The target is an RNA polymerase sigma-70 factor of the ECF subfamily, from Verrucomicrobiales.

Target sequence: MSSNYEHSPEEQREFISLVTQYQPSLRAYIISLMPGMDGAADVLQETNLIIWEKRKSFEIGTNFVAWAYAIARFEVKRHKRQYSKQKSKVCTLDDDLAEELAEFCSLVPEETEKRMLALERCLSKLKKEELQLIQQRYGSDLSLKDYADKVGRPFGSLRVTLHRIRSGLRQCVAYQLNPSLGSR

Starting binder sequence: MDVTGMSPAELLAYARKVRSLGFREFGEFMKKYAAGEASEEEKKEAEEDFEFDMMLAMRLQSRAARVANQ

Here is the predicted structure of the unmutated complex.
């Protein structure tokens, strides 16, 4: 059972300092696990993102290197599987799908499902223009910058607008789960 | 976002895309923050955007599981 640590502002700064301090060591470690393979920079970037996602599983003051290197090992294994499948003729999507669905089903709590259903309701309330931006961000191969050029809007303006839409959706979901929050 | 006709495989692929985009955007922000090039307000905004992306990806995975069980 993993622990969940709420970091104080001071601890959050220390966590970021640790991540920054160990970047060269983490990069060297990842490279050592990937002899003759491309993508060490991508693996490092993904590892750093997972480190941030899992930050509440790390108790400040304990062995950061051991913890971060464990994450790096998992990400290298994931990269090697994808690299091997890319070199194979045809990867079997059914095996990967079945494993991912089984893992997802074992990890999705009932409360998370309620939140997901609330999100669906809130998405249905978006204006056409808002829905189009969400669809572009997540469902199109066109980059947000290319989309900005296409519709004649600055890239930064679209990022601000997207943040506003996300914030509104988050508030809508919170209201769906606890209507008393919206009475103020 | 129209997911009504997507198969479980398509939904999971879409969820992975959403997660990847969210992690990439947040990773780029965290480089700037670690370099002292971003404010605490910008960090809070980036965290909120990242958490939304993760919630959206979880929604797609939950739907994939439901469709697969139908």

Every structure and every verdict on binding below was computed from predicted models; nothing was measured.

## Trial 1: K32->R and A65->V

The first candidate changed K32 to R in the binder's helix 1 and A65 to V in its helix 2. Honestly, the K32->R, A65->V double mutant looked like a predicted improvement, and it became the parent. The starting binder had no reliably modelled placement on the target, so there were no earlier contacts to compare. In the new model, R32 held no lasting contact with the target, while V65 lay against the target's F104. Valine offers more nonpolar surface than alanine, which may suit an aromatic neighbor, but the two substitutions were not tested apart.

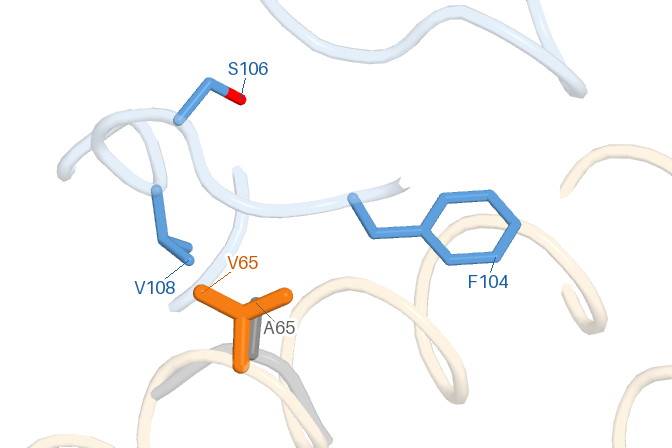
A65->V, with the old side chain in gray, the new one in orange and target residues including F104 and V108 in blue. The close-ups each come from a single predicted structure, whose polar contacts are dashed; the discussion ignores those that don't recur across predictions.

## Trial 2: K17->H and E25->D

Both substitutions fell in helix 1: K17 became H, and E25 became D. In this model, the pair appeared to leave the binder much better at binding the target, and this candidate became the new parent. The K17 side chain had hydrogen-bonded to the backbone of the target's G139 and formed a salt bridge with D141. H17 instead hydrogen-bonded to the backbones of Y138 and S140 and rested against D141. E25 had only grazed R137 and L144, whereas D25 formed a salt bridge with R137. That gained charge pair may have helped, though the gain belongs to the pair of substitutions.

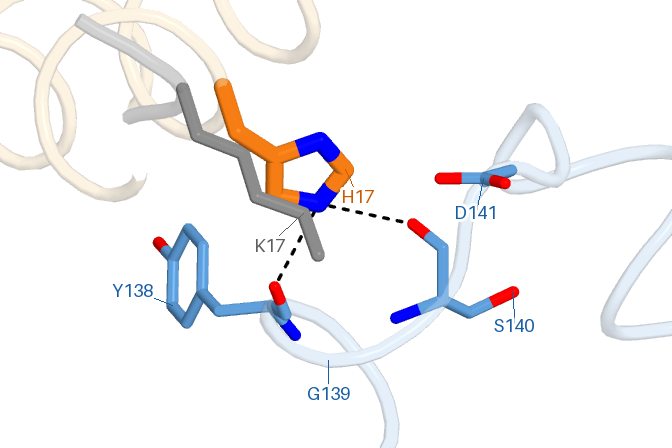
K17->H beside the target's Y138, G139, S140 and D141.

## Trial 3: F26->Y and M58->V

This candidate put Y in place of F26 in helix 1 and V in place of M58 in helix 2. The short version for F26->Y with M58->V: likely much worse binding, so the parent stayed. In the parent, F26 sat against the target's Y22 and S25, and M58 against I31, S32 and P35. The candidate's placement was too uncertain for its new contacts to be read. Valine is smaller than methionine and may have filled the space near P35 less well, but the tyrosine could equally have been at fault.

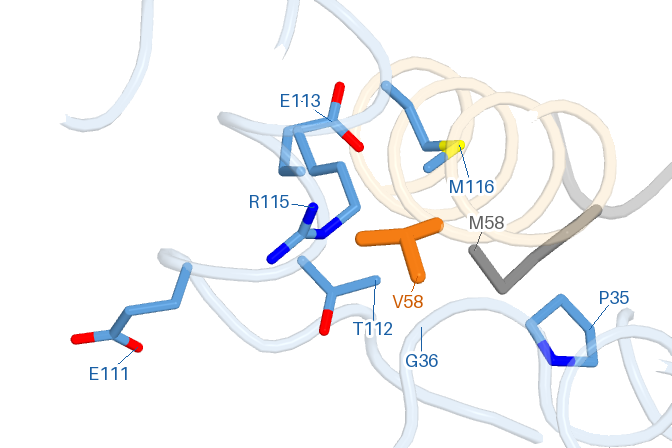
M58->V, laid onto the parent's pose, near target residues including P35, T112 and M116.

## Trial 4: K43->R

A single substitution in helix 2 replaced K43 with R, another positively charged residue. Here K43->R lowered predicted binding sharply, and the parent was kept. K43 had made only slight contact with the target's Q21, and the candidate yielded no trustworthy placement to show what R43 did instead. With the charge unchanged and so little contact to lose, the contacts do not explain the size of the drop.

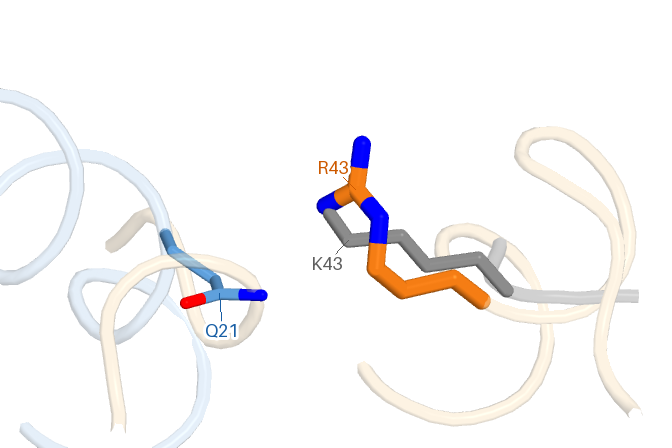
K43->R, laid onto the parent's pose, near the target's Q21.

## Trial 5: M58->Q and N69->D

Position 58 changed again, this time from M to Q, along with N69 to D near the end of the chain. Honestly, the M58->Q, N69->D mutant looked like a large step backward in predicted binding, and the parent stayed. M58 had been resting against I31, S32 and P35 of the target; N69 had no lasting contact there. The new placement could not be modelled with confidence. Glutamine is polar where methionine is not, which may suit the neighborhood of I31 and P35 poorly, though N69->D was not ruled out as a cause.

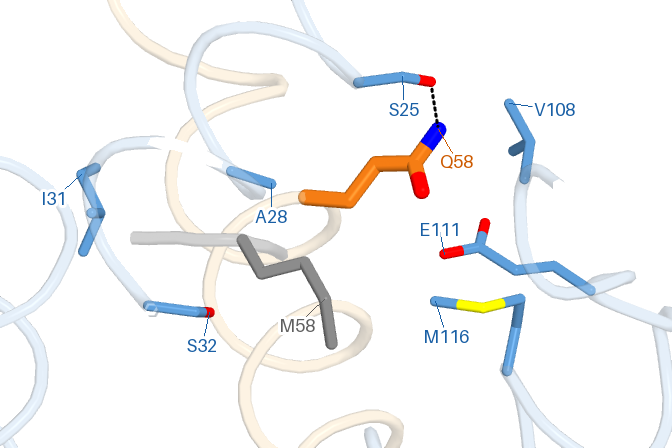
M58->Q near target residues including I31, S32 and M116.

## Trial 6: M54->Q and A64->L

Two helix 2 residues changed: M54 to Q and A64 to L. In this model, the pair appeared to leave the binder much worse at binding the target, so neither substitution was carried forward. M54 had lain against the target's Y29, while A64 had no steady partner. No dependable placement emerged for the candidate. Swapping a nonpolar side chain for a polar one beside an aromatic ring may have cost binding, but the bulkier L64 might also have contributed.

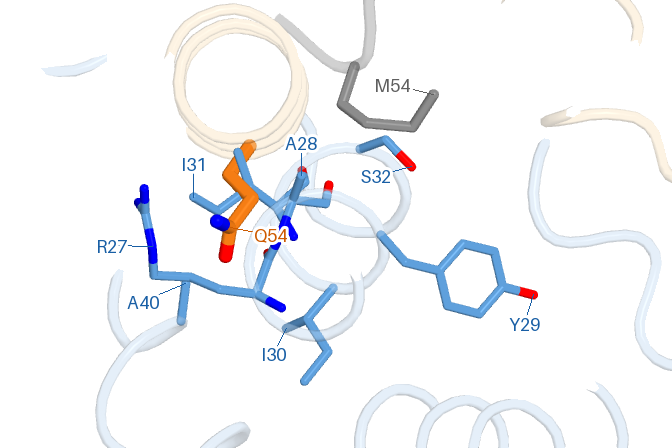
M54->Q, laid onto the parent's pose, near target residues including A28, Y29 and S32.

## Trial 7: E45->T and Q61->M

In helix 2, E45 became T and Q61 became M. The short version for E45->T with Q61->M: likely much worse binding, and the parent held. E45 had formed a salt bridge with the target's R159 and touched H163; T45 kept only the H163 contact. Q61 moved from P35 and E103 to F104 as methionine. Elsewhere, binder residue E42 lost its own salt bridge with R159, and R24 lost its hydrogen bond to the backbone of D141 and its contact with S143. Y14 gained G139, and R59 gained E120. Uncharged threonine cannot pair with R159, a plausible part of the loss.

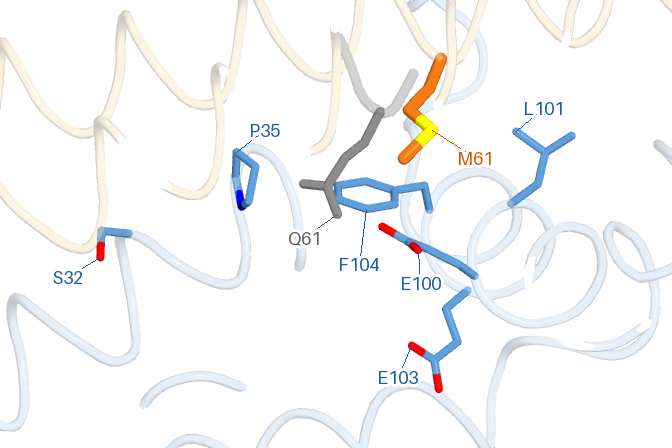
Q61->M near target residues including P35, E103 and F104.

## Trial 8: L12->M and L21->I

Two nonpolar residues in helix 1 were exchanged for other nonpolar ones: L12 for M and L21 for I. Here the L12->M, L21->I pair lowered predicted binding, and the parent stayed. L12 had touched the target's E100, E103 and F104; M12 touched L97, E100 and L101. I21 kept L21's contacts with R137 and Y138. Farther away, H17 lost its hydrogen bond to the backbone of S140 and its contact with D141, and R24 lost S143. New contacts also appeared: M1 with I134, K43 with Q21, and R59 with E120. The changed side-chain shapes may have suited the site less well, but the contacts do not settle which mattered.

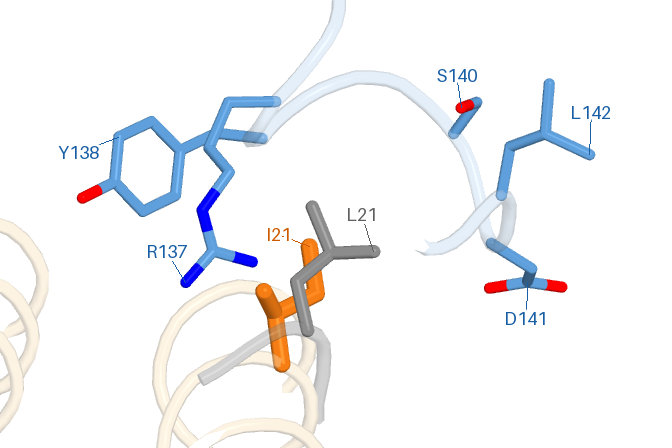
L21->I beside target residues including R137, Y138 and D141.

## Trial 9: R59->Q

One helix 2 residue changed, from R59 to Q. Honestly, the R59->Q mutant looked like a large predicted improvement, and it became the new parent. R59 had lain against the target's M116; Q59 touched both R115 and M116. Elsewhere, M1 gained Y138, K43 gained Q21, and V65 gained F104. Since this was the only substitution, the gain can be assigned to it. Glutamine carries no positive charge, so it may sit more comfortably beside the target's own arginine, R115.

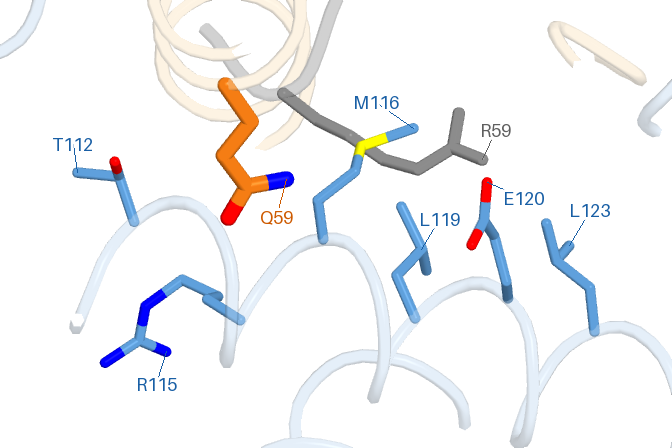
R59->Q near target residues including R115, M116 and E120.

## Trial 10: M55->I and S62->P

This candidate changed M55 to I and S62 to P, both in helix 2. In this model, the pair appeared to leave the binder worse at binding the target, and the parent stayed. M55 had brushed I31 and S32, while I55 sat against R115. S62 had made light contact with P35, V108 and T112; P62 made fuller contact with P35, P109 and T112. M54 gained A28 and S32, but F50 lost Y69. More local contact did not bring a better prediction, perhaps because proline tends to disturb a helix.

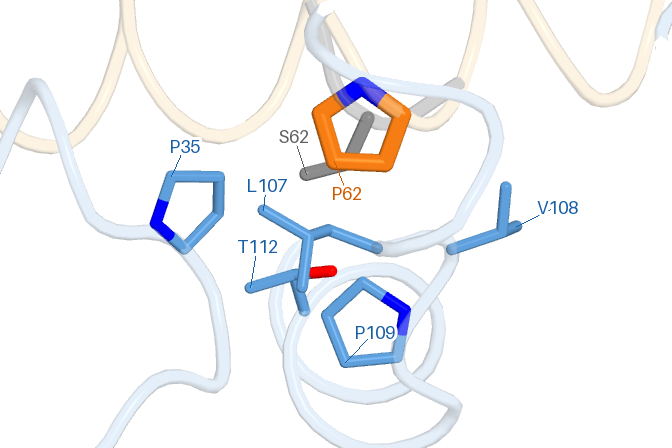
S62->P near the target's P35, V108, P109 and T112.

## Trial 11: R16->I

A lone substitution in helix 1 turned R16 into I. The short version for R16->I: likely much worse binding, so the parent remained. R16 had formed a salt bridge with the target's E100; I16 held no steady contact. Binder residue L12 also lost E100 and L101, and K43 lost its hydrogen bond to the backbone of Q21. A nonpolar side chain is probably a poor neighbor for the acidic E100.

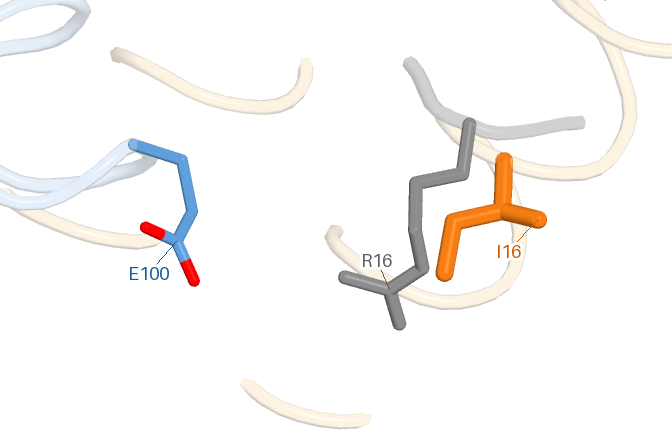
R16->I near the target's E100.

## Trial 12: F52->L and R66->K

Both changes were in helix 2: F52 to L and R66 to K. Here the F52->L, R66->K pair lowered predicted binding sharply, and the parent was kept. F52 had been set against the target's Y138, R166 and L169, and R66 against E113. The candidate gave no placement firm enough to compare. Leucine is nonpolar but lacks phenylalanine's aromatic ring, which may have mattered beside Y138; R66->K kept the positive charge but cannot be cleared of blame.

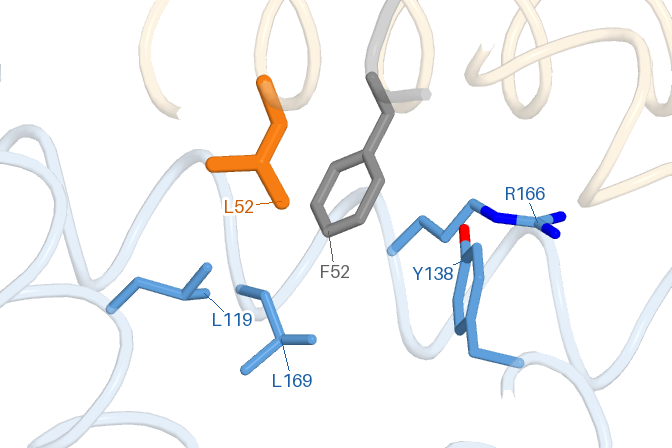
F52->L, laid onto the parent's pose, near target residues including Y138, R166 and L169.

## Trial 13: R16->Q and F26->H

Two helix 1 positions were revisited, with R16 becoming Q and F26 becoming H. Honestly, the R16->Q, F26->H mutant looked like a wash in predicted binding, and the parent was retained. Q16 lost the salt bridge with E100 and found no lasting partner. H26 kept the contact with Y22 but not the one with S25, and V65 lost F104. Polar glutamine may be easier to accommodate near E100 than isoleucine was, although F26->H could have masked a cost.

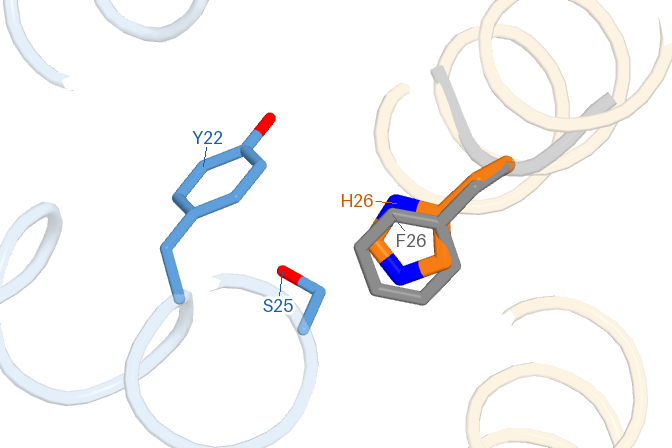
F26->H beside the target's Y22 and S25.

## Trial 14: R19->Q and D25->H

Again in helix 1, R19 changed to Q and D25 to H. In this model, the pair appeared to leave the binder much worse at binding the target, so the parent stayed. The R19 side chain had hydrogen-bonded to both the side chain and the backbone of the target's S32. D25 had formed a salt bridge with R137 and hydrogen-bonded to the backbone of L144. No clear placement was modelled for the candidate. Histidine lacks the negative charge that paired with R137, a likely but unisolated cost.

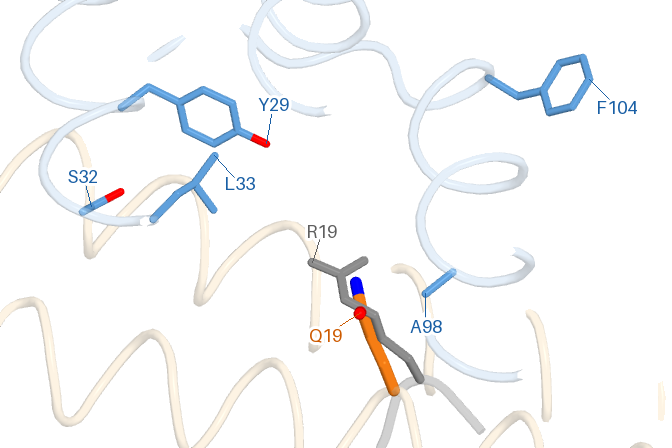
R19->Q near target residues including Y29, S32 and F104.

## Trial 15: F50->L and R66->P

In helix 2, F50 became L and R66 became P. The short version for F50->L with R66->P: likely much worse binding, and the parent held. F50 had rested against S25, A28 and Y69 of the target, and R66 against E113. The candidate's own contacts could not be modelled reliably. Proline fits poorly within a helix and also removes the positive charge near E113, but losing the aromatic ring at position 50 may have hurt as well.

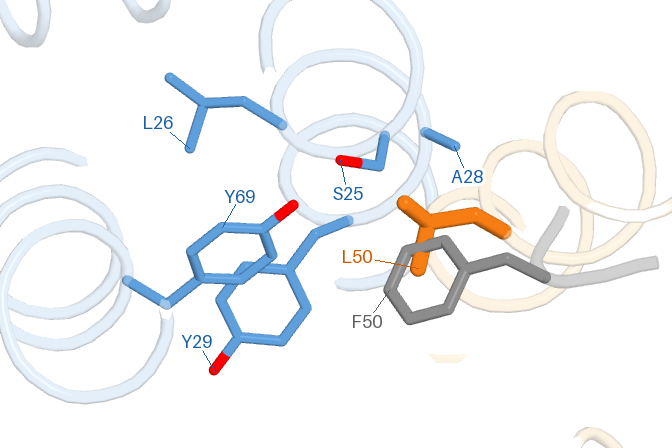
F50->L, laid onto the parent's pose, near target residues including S25, A28 and Y69.

## Trial 16: F23->K

The substitution replaced F23 in helix 1 with K. Here F23->K kept predicted binding about steady, and the parent was not replaced. F23 had touched Y29, V65 and Y69 on the target. In the candidate the binder shifted its pose, and K23 formed a salt bridge with D96 and touched L97. Q59 gained T112, while L12 lost E100 and R19 lost its hydrogen bonds to S32. The new charge pair may have offset the lost nonpolar contacts.

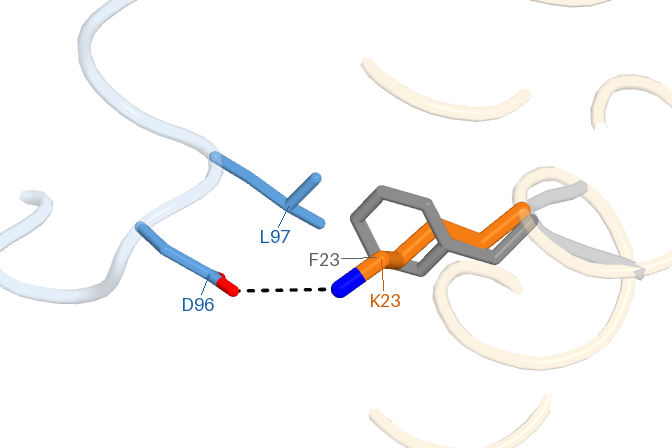
F23->K near the target's D96 and L97.

## The best design and what this target wants

The overall best was the R59->Q candidate, which also carried K17->H, E25->D, K32->R and A65->V. Its predicted binding was much better than the starting binder's.

Final binder sequence: MDVTGMSPAELLAYARHVRSLGFRDFGEFMKRYAAGEASEEEKKEAEEDFEFDMMLAMQLQSRAVRVANQ

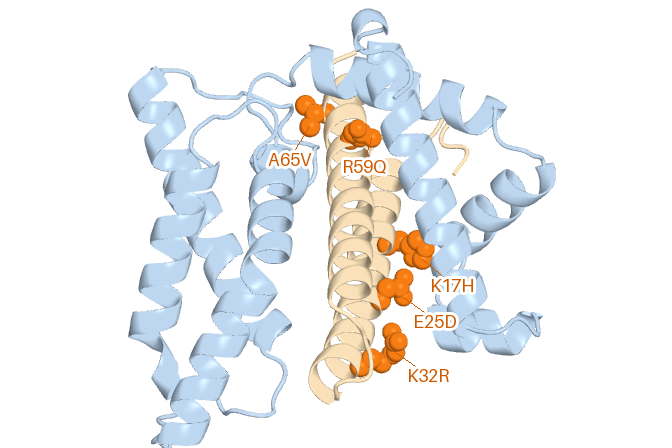
The whole final complex, with the target in pale blue, the binder in pale orange and the side chains that differ from the start as orange spheres.

The predictions favor a binder whose two helices join nonpolar contacts with well-placed charges. In helix 2, F50, M54 and M58 meet the target around S25 to P35, and F52 meets Y138 and L169. Large nonpolar side chains look best there: every replacement tried was predicted much worse, though always alongside another change. V65 suits F104. Q59 has the clearest support, as an uncharged polar residue beside R115.

Acids serve the target's basic patches: D25 pairs with R137, while E42 and E45 pair with R159. In helix 1, H17 suits the Y138 to D141 stretch. At position 16, opposite E100, arginine or perhaps glutamine is favored over isoleucine. R19 bonds to S32, but the shifted pose with K23 did without those bonds, so its importance is unsettled. Positions 23 and 26 may also tolerate some polar replacements.

What to avoid, on these predictions, is polar side chains at 54 and 58, loss of the acids facing R137 and R159, and proline within helix 2. K43 is best left alone, even though its contacts do not say why.